A tyrosine on one strand of the target, CdiI from Gammaproteobacteria, meets two loops of the starting binder, a 119-residue nanobody. Around it lie hydrophobic strand residues and an acidic loop. All structures and binding effects here are computed rather than measured, so they may be mistaken.

Target sequence: MKELFEVIFEGVNTSRLFFLLKEIESKSDRIFDFNFSEDFFSSNVNVFSELLIDSFLGFNGDLYFGVSMEGFSVKDGLKLPVVLLRVLKYEGGVDVGLCFYMNDFNSAGKVMLEFQKYMNGISADFGFENFYGGLEPASDQETRFFTNNRLGPLL

Starting nanobody: EVQLVESGGGLVQPGGSLRLSCAASGFIFFSYDWSWVRQAPGKGLEWVATIGVLPGVIDYVDSVKGRFTISRDNAKKSLYLQMNSLRAEDTAVYYCAKPRGGYYYFDYRGQGTLVTVSS

A model of the two together, with the target as the first chain:
Amino acid sequence: MKELFEVIFEGVNTSRLFFLLKEIESKSDRIFDFNFSEDFFSSNVNVFSELLIDSFLGFNGDLYFGVSMEGFSVKDGLKLPVVLLRVLKYEGGVDVGLCFYMNDFNSAGKVMLEFQKYMNGISADFGFENFYGGLEPASDQETRFFTNNRLGPLL
Amino acid sequence: EVQLVESGGGLVQPGGSLRLSCAASGFIFFSYDWSWVRQAPGKGLEWVATIGVLPGVIDYVDSVKGRFTISRDNAKKSLYLQMNSLRAEDTAVYYCAKPRGGYYYFDYRGQGTLVTVSS
Repeated sequence: MKELFEVIFEGVNTSRLFFLLKEIESKSDRIFDFNFSEDFFSSNVNVFSELLIDSFLGFNGDLYFGVSMEGFSVKDGLKLPVVLLRVLKYEGGVDVGLCFYMNDFNSAGKVMLEFQKYMNGISADFGFENFYGGLEPASDQETRFFTNNRLGPLL
Repeated sequence: EVQLVESGGGLVQPGGSLRLSCAASGFIFFSYDWSWVRQAPGKGLEWVATIGVLPGVIDYVDSVKGRFTISRDNAKKSLYLQMNSLRAEDTAVYYCAKPRGGYYYFDYRGQGTLVTVSS
């Protein structure tokens, strides 16, 4: 039985959102299956562009989009076949999430430790308030693997 | 706020077919797994099927495999259950639900739609 896990960049600085998404995109072989909550952009999406992100940020109101990422490298030698990237804009800010399936908690824990290292390593460059990972929804602290540099209950 | 409204239930003869729909209102429909669960008269909830956020992630309880097909339309924020070769034991109130991390806990559930399979 597969479980759905996610990692979240919470409170992303909007002036750095495009660069954060290009950094995340660079860890995958390609992106596909663009989905969005409102019709704010009319082109096919197979790379992130400034125009897409400007259109997203310029839309008045709550908004989200998602895209599938093929061959996501958490680190050299650790590759997830498919990851769903989600970008949520709301009154309080912008969050970026990555969702993926794992067959067991031990394998998920190893992947989560590598995500924690990655997210911590880029935190100074991209300006987000918090980062965390856990069972979907990762906002539930009782099923987290990590919050920022602290390990959660599942590790 | 997520709201879930099921429809498409009714009375059908054994061997018949029905298609259930679930209209979700909320802005993150495409970001979640979605499930169908059912409750037969006088029984507890039984998980029926789940469709995942990623393509090809679909699972069914053994008793409905080959007869039921779960699907989703992210643009319409809708979940579907095509039920073929219906049997009397499929009689239940059917609910769409948002699962939590696995198939056995649900954050949200609608009011349900009644399916009766009877001669």

Numbering runs sequentially along each chain and follows no antibody scheme. The tyrosine is target Y101, touched by binder D33 in CDR1 and by V53, L54 and V57 in CDR2. Binder I28 and F30 rest against target Y64, while K98 and R100 in CDR3 form salt bridges with target E136 and D140. Every mutation is in the binder, and each variant is built on and compared with the current lead, initially the starting nanobody.

## Variant 1: V53I

What is the expected binding outcome of V53I relative to the starting nanobody?

Prediction: Likely improved, and V53I is carried forward.

Like valine, isoleucine at this CDR2 position sits against target L4, L84 and Y101 and makes a backbone hydrogen bond to Y101. Its extra carbon may fill this hydrophobic patch better. Nearby, binder F30 gains contact with target L84 and R86, and binder D33 with target L4, while binder S31 loses its hold on R86.

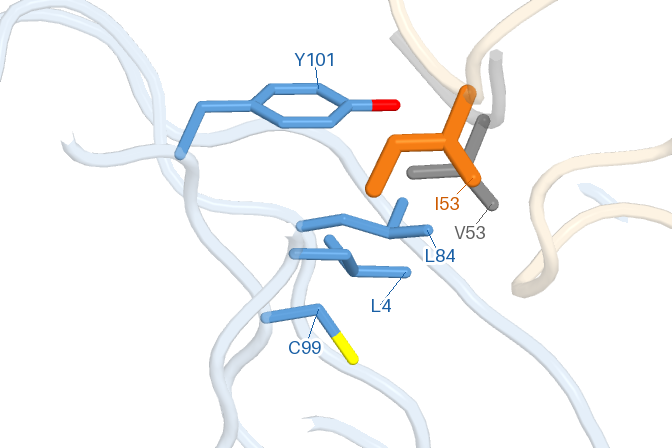
V53I with the old side chain in gray, the new one in orange, and target L4, L84, C99 and Y101 in blue. These views use one predicted model apiece and draw its polar contacts as dashes; the text goes by what most predictions agree on, which may be fewer bonds.

## Variant 2: T50V

If the T50V variant were built, would it beat the current lead at binding?

Prediction: Probably not; it would fall short.

Binder T50 in CDR2 has no lasting contact with the target, whereas valine touches target M1. The two side chains have similar shapes, so losing the hydroxyl may cost more than the new contact returns.

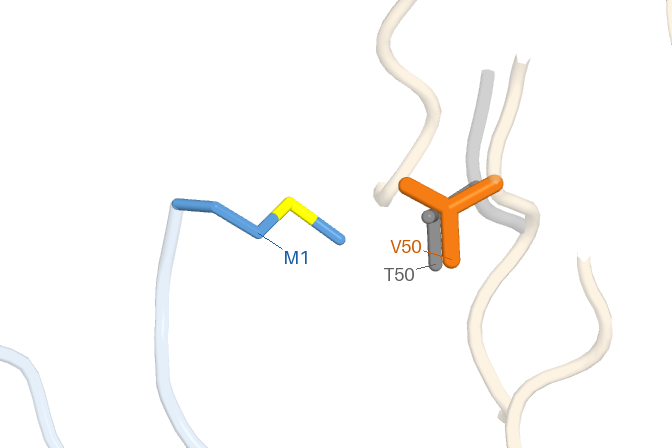
T50V beside target M1.

## Variant 3: L54M

In which direction does L54M push binding?

Prediction: Downward, so leucine stays.

Binder L54 in CDR2 lies against target V82 and Y101. Methionine keeps both and reaches V83, but binder F30 loses target L84 and R86, and binder D33 loses target L4. The longer side chain may shift the binder at the expense of CDR1.

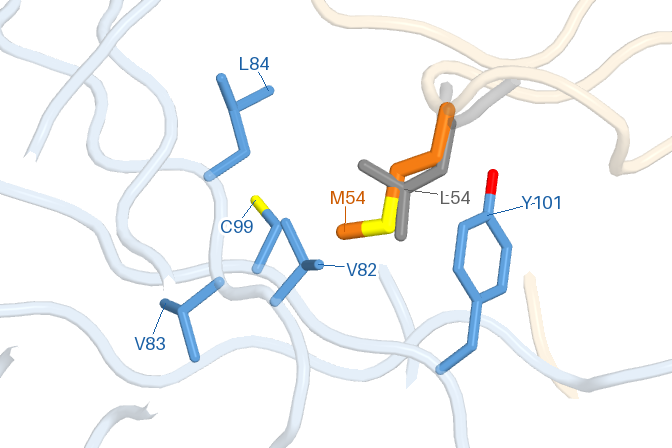
L54M with target V82, V83, L84, C99 and Y101.

## Variant 4: S31N

Can S31N be regarded as beneficial for engaging the target?

Prediction: No, it is expected to be strongly detrimental.

Binder S31 in CDR1 only grazes target L4, L84, R86 and C99. With asparagine, the binder cannot be placed reliably, so there are no new contacts to inspect. The space may be too tight for a larger polar group.

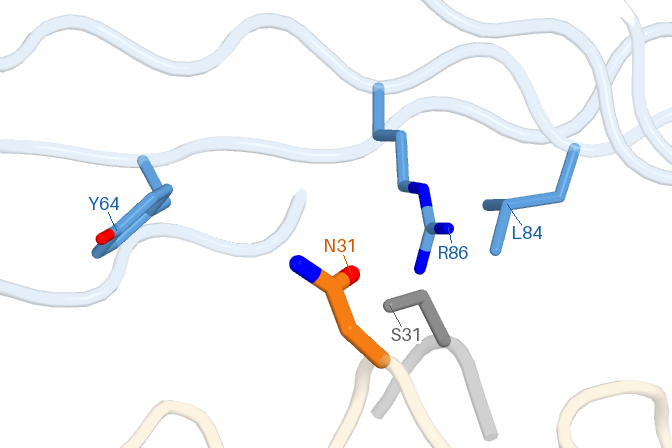
S31N near target Y64, L84 and R86.

## Variant 5: P99I

Could P99I strengthen the binder's grip on the target?

Prediction: No, it likely reduces binding sharply.

Binder P99 makes only glancing contact with target E136, yet the isoleucine variant has no dependable binding geometry. Proline restricts the backbone and may shape CDR3 so that its neighbors, K98 and R100, can reach their acidic partners.

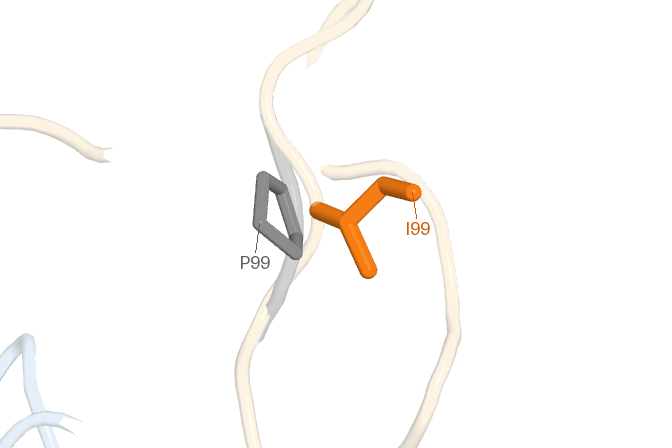
P99I, with no target residue close enough to be drawn.

## Variant 6: Y32S

Does Y32S hurt or help binding?

Prediction: Neither, and the current lead keeps tyrosine.

The ring of binder Y32 in CDR1 leans on target E136. Serine hydrogen-bonds to that glutamate instead, while the backbone hydrogen bond between binder G101 and E136 disappears. The gain and the losses plausibly cancel, suggesting that the ring is dispensable.

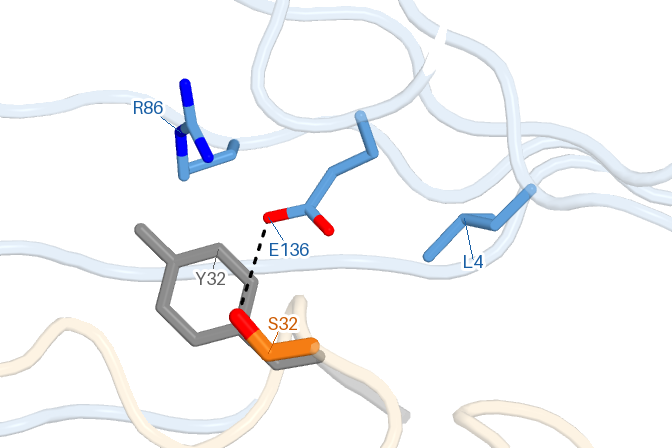
Y32S with target L4, R86 and E136.

## Variant 7: G52F

How is G52F expected to bind relative to the current lead?

Prediction: Binding is likely to be severely impaired.

Binder G52 in CDR2 just brushes target Y101. Phenylalanine leaves the complex without a trustworthy arrangement. There may be no room for a ring here, or the loop may need the backbone freedom of glycine.

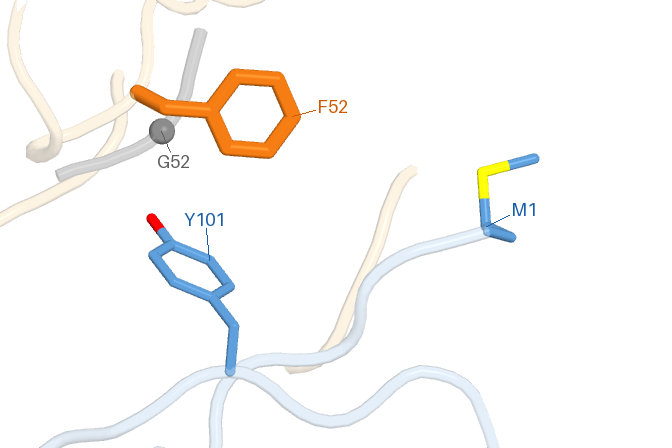
G52F near target M1 and Y101.

## Variant 8: T50S

Would a nanobody carrying T50S outperform the current lead?

Prediction: Probably not; they would be about even, so threonine stays.

Serine touches target M1, where threonine makes no persistent contact. Valine reaches M1 too but fares worse, which suggests that the hydroxyl shared by serine and threonine matters more at this CDR2 position.

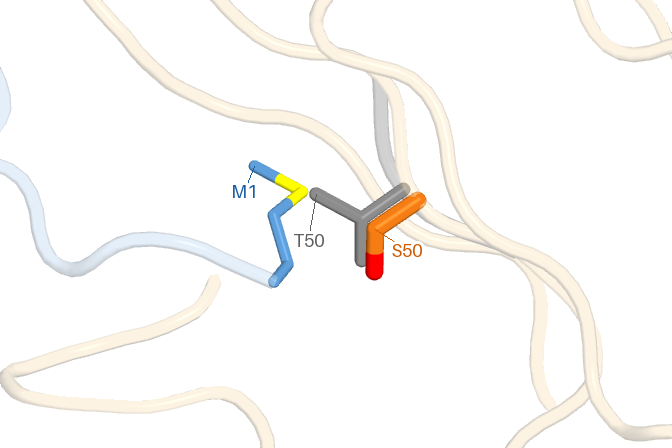
T50S beside target M1.

## Variant 9: G52L

Which way does G52L move binding?

Prediction: Steeply downward.

Leucine replaces the CDR2 glycine that skims target Y101, and again no reliable complex emerges. Aliphatic and aromatic replacements both fare badly, so the likely trouble is added bulk or lost flexibility.

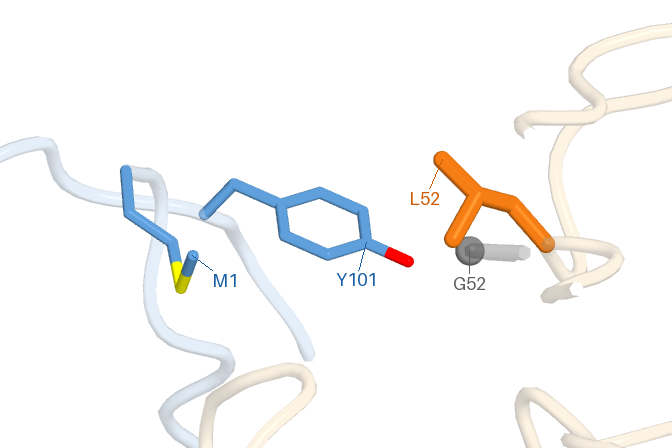
G52L near target M1 and Y101.

## Variant 10: V57Y

Is V57Y beneficial for engagement of the target?

Prediction: No, it is modelled as detrimental.

Binder V57 in CDR2 rests on target Y101. Tyrosine preserves that contact and adds one with target K2. The contacts do not explain the decline, but they show that touching more of the target need not help.

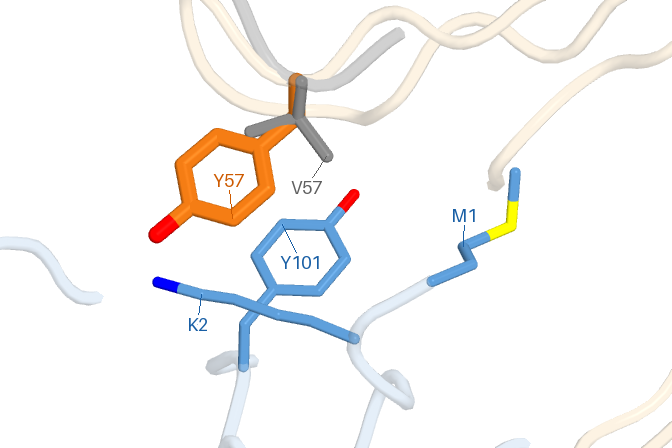
V57Y with target M1, K2 and Y101.

## Variant 11: I28V

Could I28V boost binding to the target?

Prediction: Yes, it likely does, and I28V joins V53I in the current lead.

Binder I28 in CDR1 contacts target Y64 and L88, while the shorter valine keeps only Y64 in this variant. A lost contact does not account for the gain, though a smaller side chain may let the loop settle more comfortably.

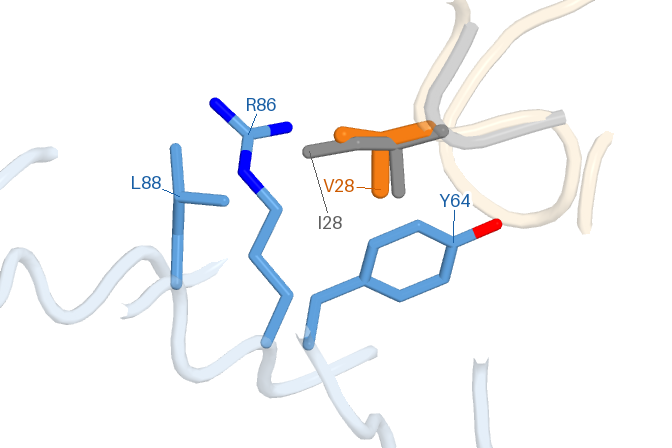
I28V with target Y64, R86 and L88.

## Variant 12: D33R

Does D33R help or hurt binding to the target?

Prediction: It hurts, by a wide margin.

Binder D33 in CDR1 sits against target L4 and Y101 and hydrogen-bonds to the tyrosine. With arginine, the binder's placement becomes uncertain. A much longer side chain of opposite charge probably cannot reproduce that close polar fit.

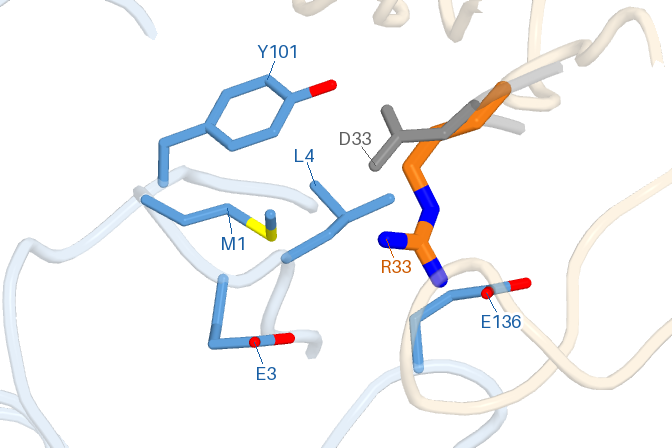
D33R among target M1, E3, L4, Y101 and E136.

## Variant 13: I53W

What binding outcome is expected for I53W against the current lead?

Prediction: Likely much impaired.

Binder I53 in CDR2 nestles against target L4, L84, C99 and Y101. Tryptophan trades C99 for V82 and adds a hydrogen bond to Y101. In CDR1, binder S31 and Y32 gain contact with target R86, but binder F30 loses target L84 and R86, and binder D33 loses target L4. L54M causes the same losses, suggesting that oversized CDR2 side chains disturb how CDR1 sits.

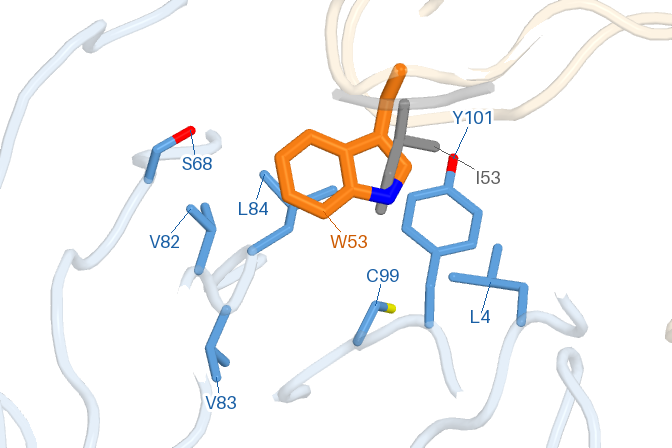
I53W among target L4, V82, L84, C99 and Y101.

## Variant 14: L54I

Assuming L54I were built, would it bind better than the current lead?

Prediction: Probably not; it would trail behind.

Isoleucine touches target V82 and Y101 just as leucine does, and binder D107 is no longer close to the like charge of target E136. Neither observation explains the drop. Taken with L54M, it suggests that this CDR2 position prefers the particular shape of leucine.

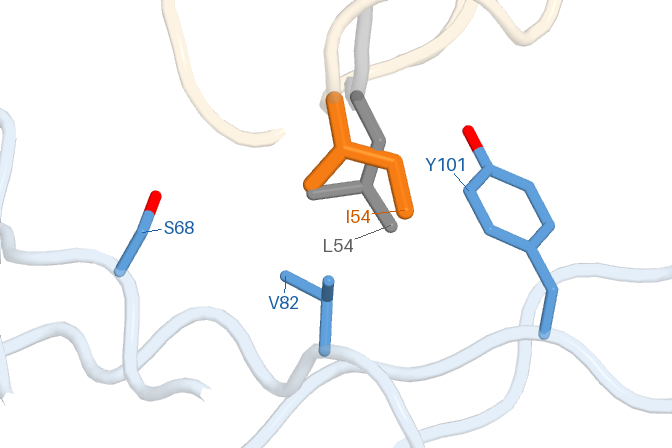
L54I with target S68, V82 and Y101.

## Variant 15: G52S/L54V/Y103R

In which direction does G52S/L54V/Y103R take binding?

Prediction: Far downward.

In the current lead, binder G52 lightly touches target M1 and Y101, binder L54 lies on target V82 and Y101, and Y103 in CDR3 has no regular partner. The variant yields no credible bound structure. Earlier results cast suspicion on both CDR2 mutations, but none of the three is tested alone.

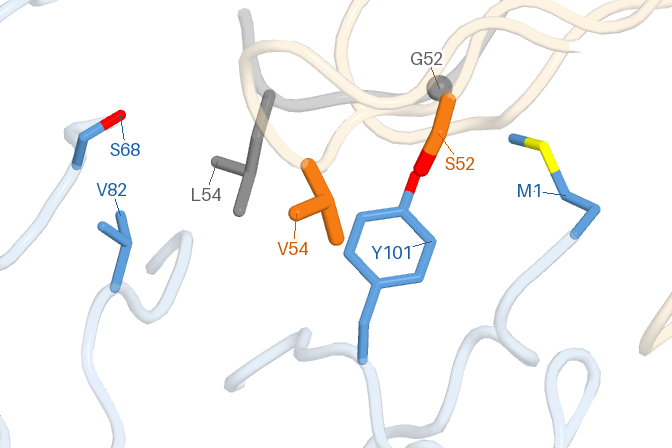
G52S and L54V laid onto the earlier design's pose, with target M1, S68, V82 and Y101.

## Variant 16: F30L

Does F30L count as beneficial for engaging the target?

Prediction: No, it is computed to be highly detrimental.

Binder F30 in CDR1 spreads across target N35, Y64, F65, G66, L84 and R86. With leucine, no well-defined complex is found. Leucine is hydrophobic too, but probably cannot cover this surface as a broad, flat ring does.

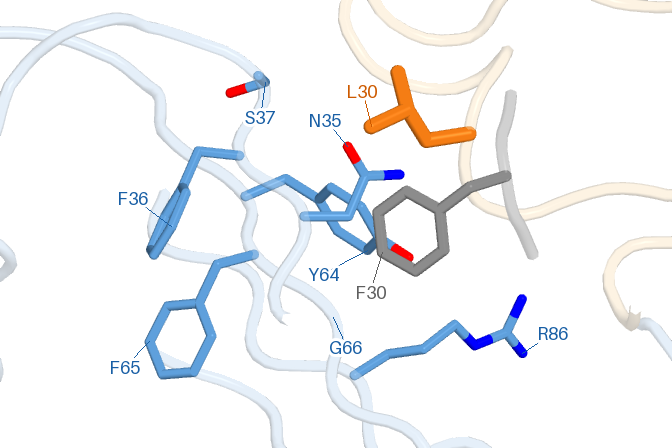
F30L among target N35, Y64, F65, G66 and R86.

## Variant 17: S31A/Y32K/Y103K

Could S31A/Y32K/Y103K tighten binding to the target?

Prediction: Yes, it likely does, and all three mutations are kept.

In CDR1, alanine gives up the hydrogen bond from binder S31 to target R86 and lightly touches target L4, L84, R86 and C99. Binder K32 replaces ring packing on target E136 with a salt bridge. Position 103 in CDR3 has no stable contact before or after, while framework K77 gains one with target S37. The charge pairing and alanine's small nonpolar side chain are plausible contributors, but no single mutation can take the credit.

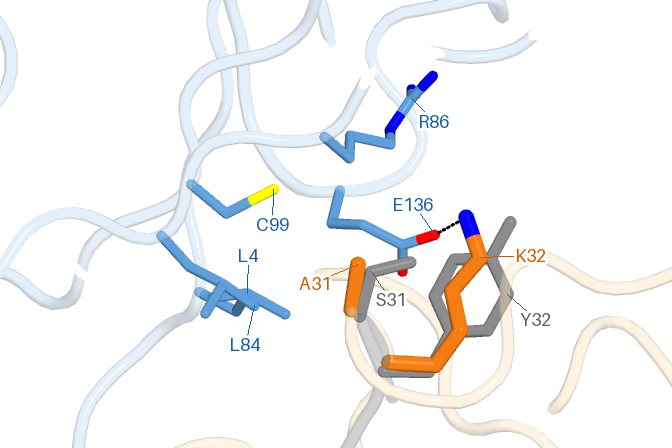
S31A and Y32K with target L4, L84, R86, C99 and E136.

## What this target wants from a binder

The best design overall carries I28V/S31A/Y32K/V53I/Y103K. It is predicted to bind far better than the starting nanobody, with moderate confidence in its modelled interface.

Final nanobody: EVQLVESGGGLVQPGGSLRLSCAASGFVFFAKDWSWVRQAPGKGLEWVATIGILPGVIDYVDSVKGRFTISRDNAKKSLYLQMNSLRAEDTAVYYCAKPRGGKYYFDYRGQGTLVTVSS

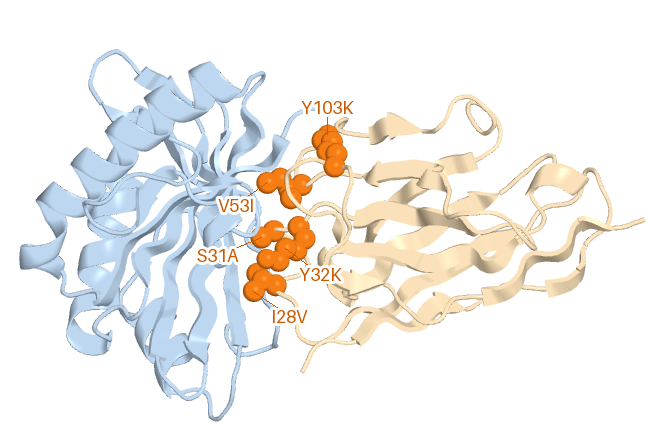
The whole final complex, with the target in pale blue, the binder in pale orange and the side chains that differ from the start as orange spheres.

Around target Y101 and nearby L4, V82, L84 and C99, the predictions favor closely fitted aliphatic side chains: binder I53, L54 and V57. Binder D33 completes this patch with a hydrogen bond to the tyrosine. Around target Y64, they favor the aromatic ring of binder F30 beside a compact V28.

The acidic region appears to suit positive charges, with binder K32 and K98 pairing with target E136, and binder R100 with target D140 and E142. K32 is tested only in combination. Binder G101 and G102 add backbone hydrogen bonds to target E136 and E3.

Binder positions with little direct contact matter too. The predictions favor glycine at 52, proline at 99, a small residue at 31 and a hydroxyl at 50. They argue against bulky rings at 52, 53 or 57, arginine at 33, and even the conservative-looking replacements tried for F30 and L54. On this surface, a side chain's fit appears to count for more than its reach.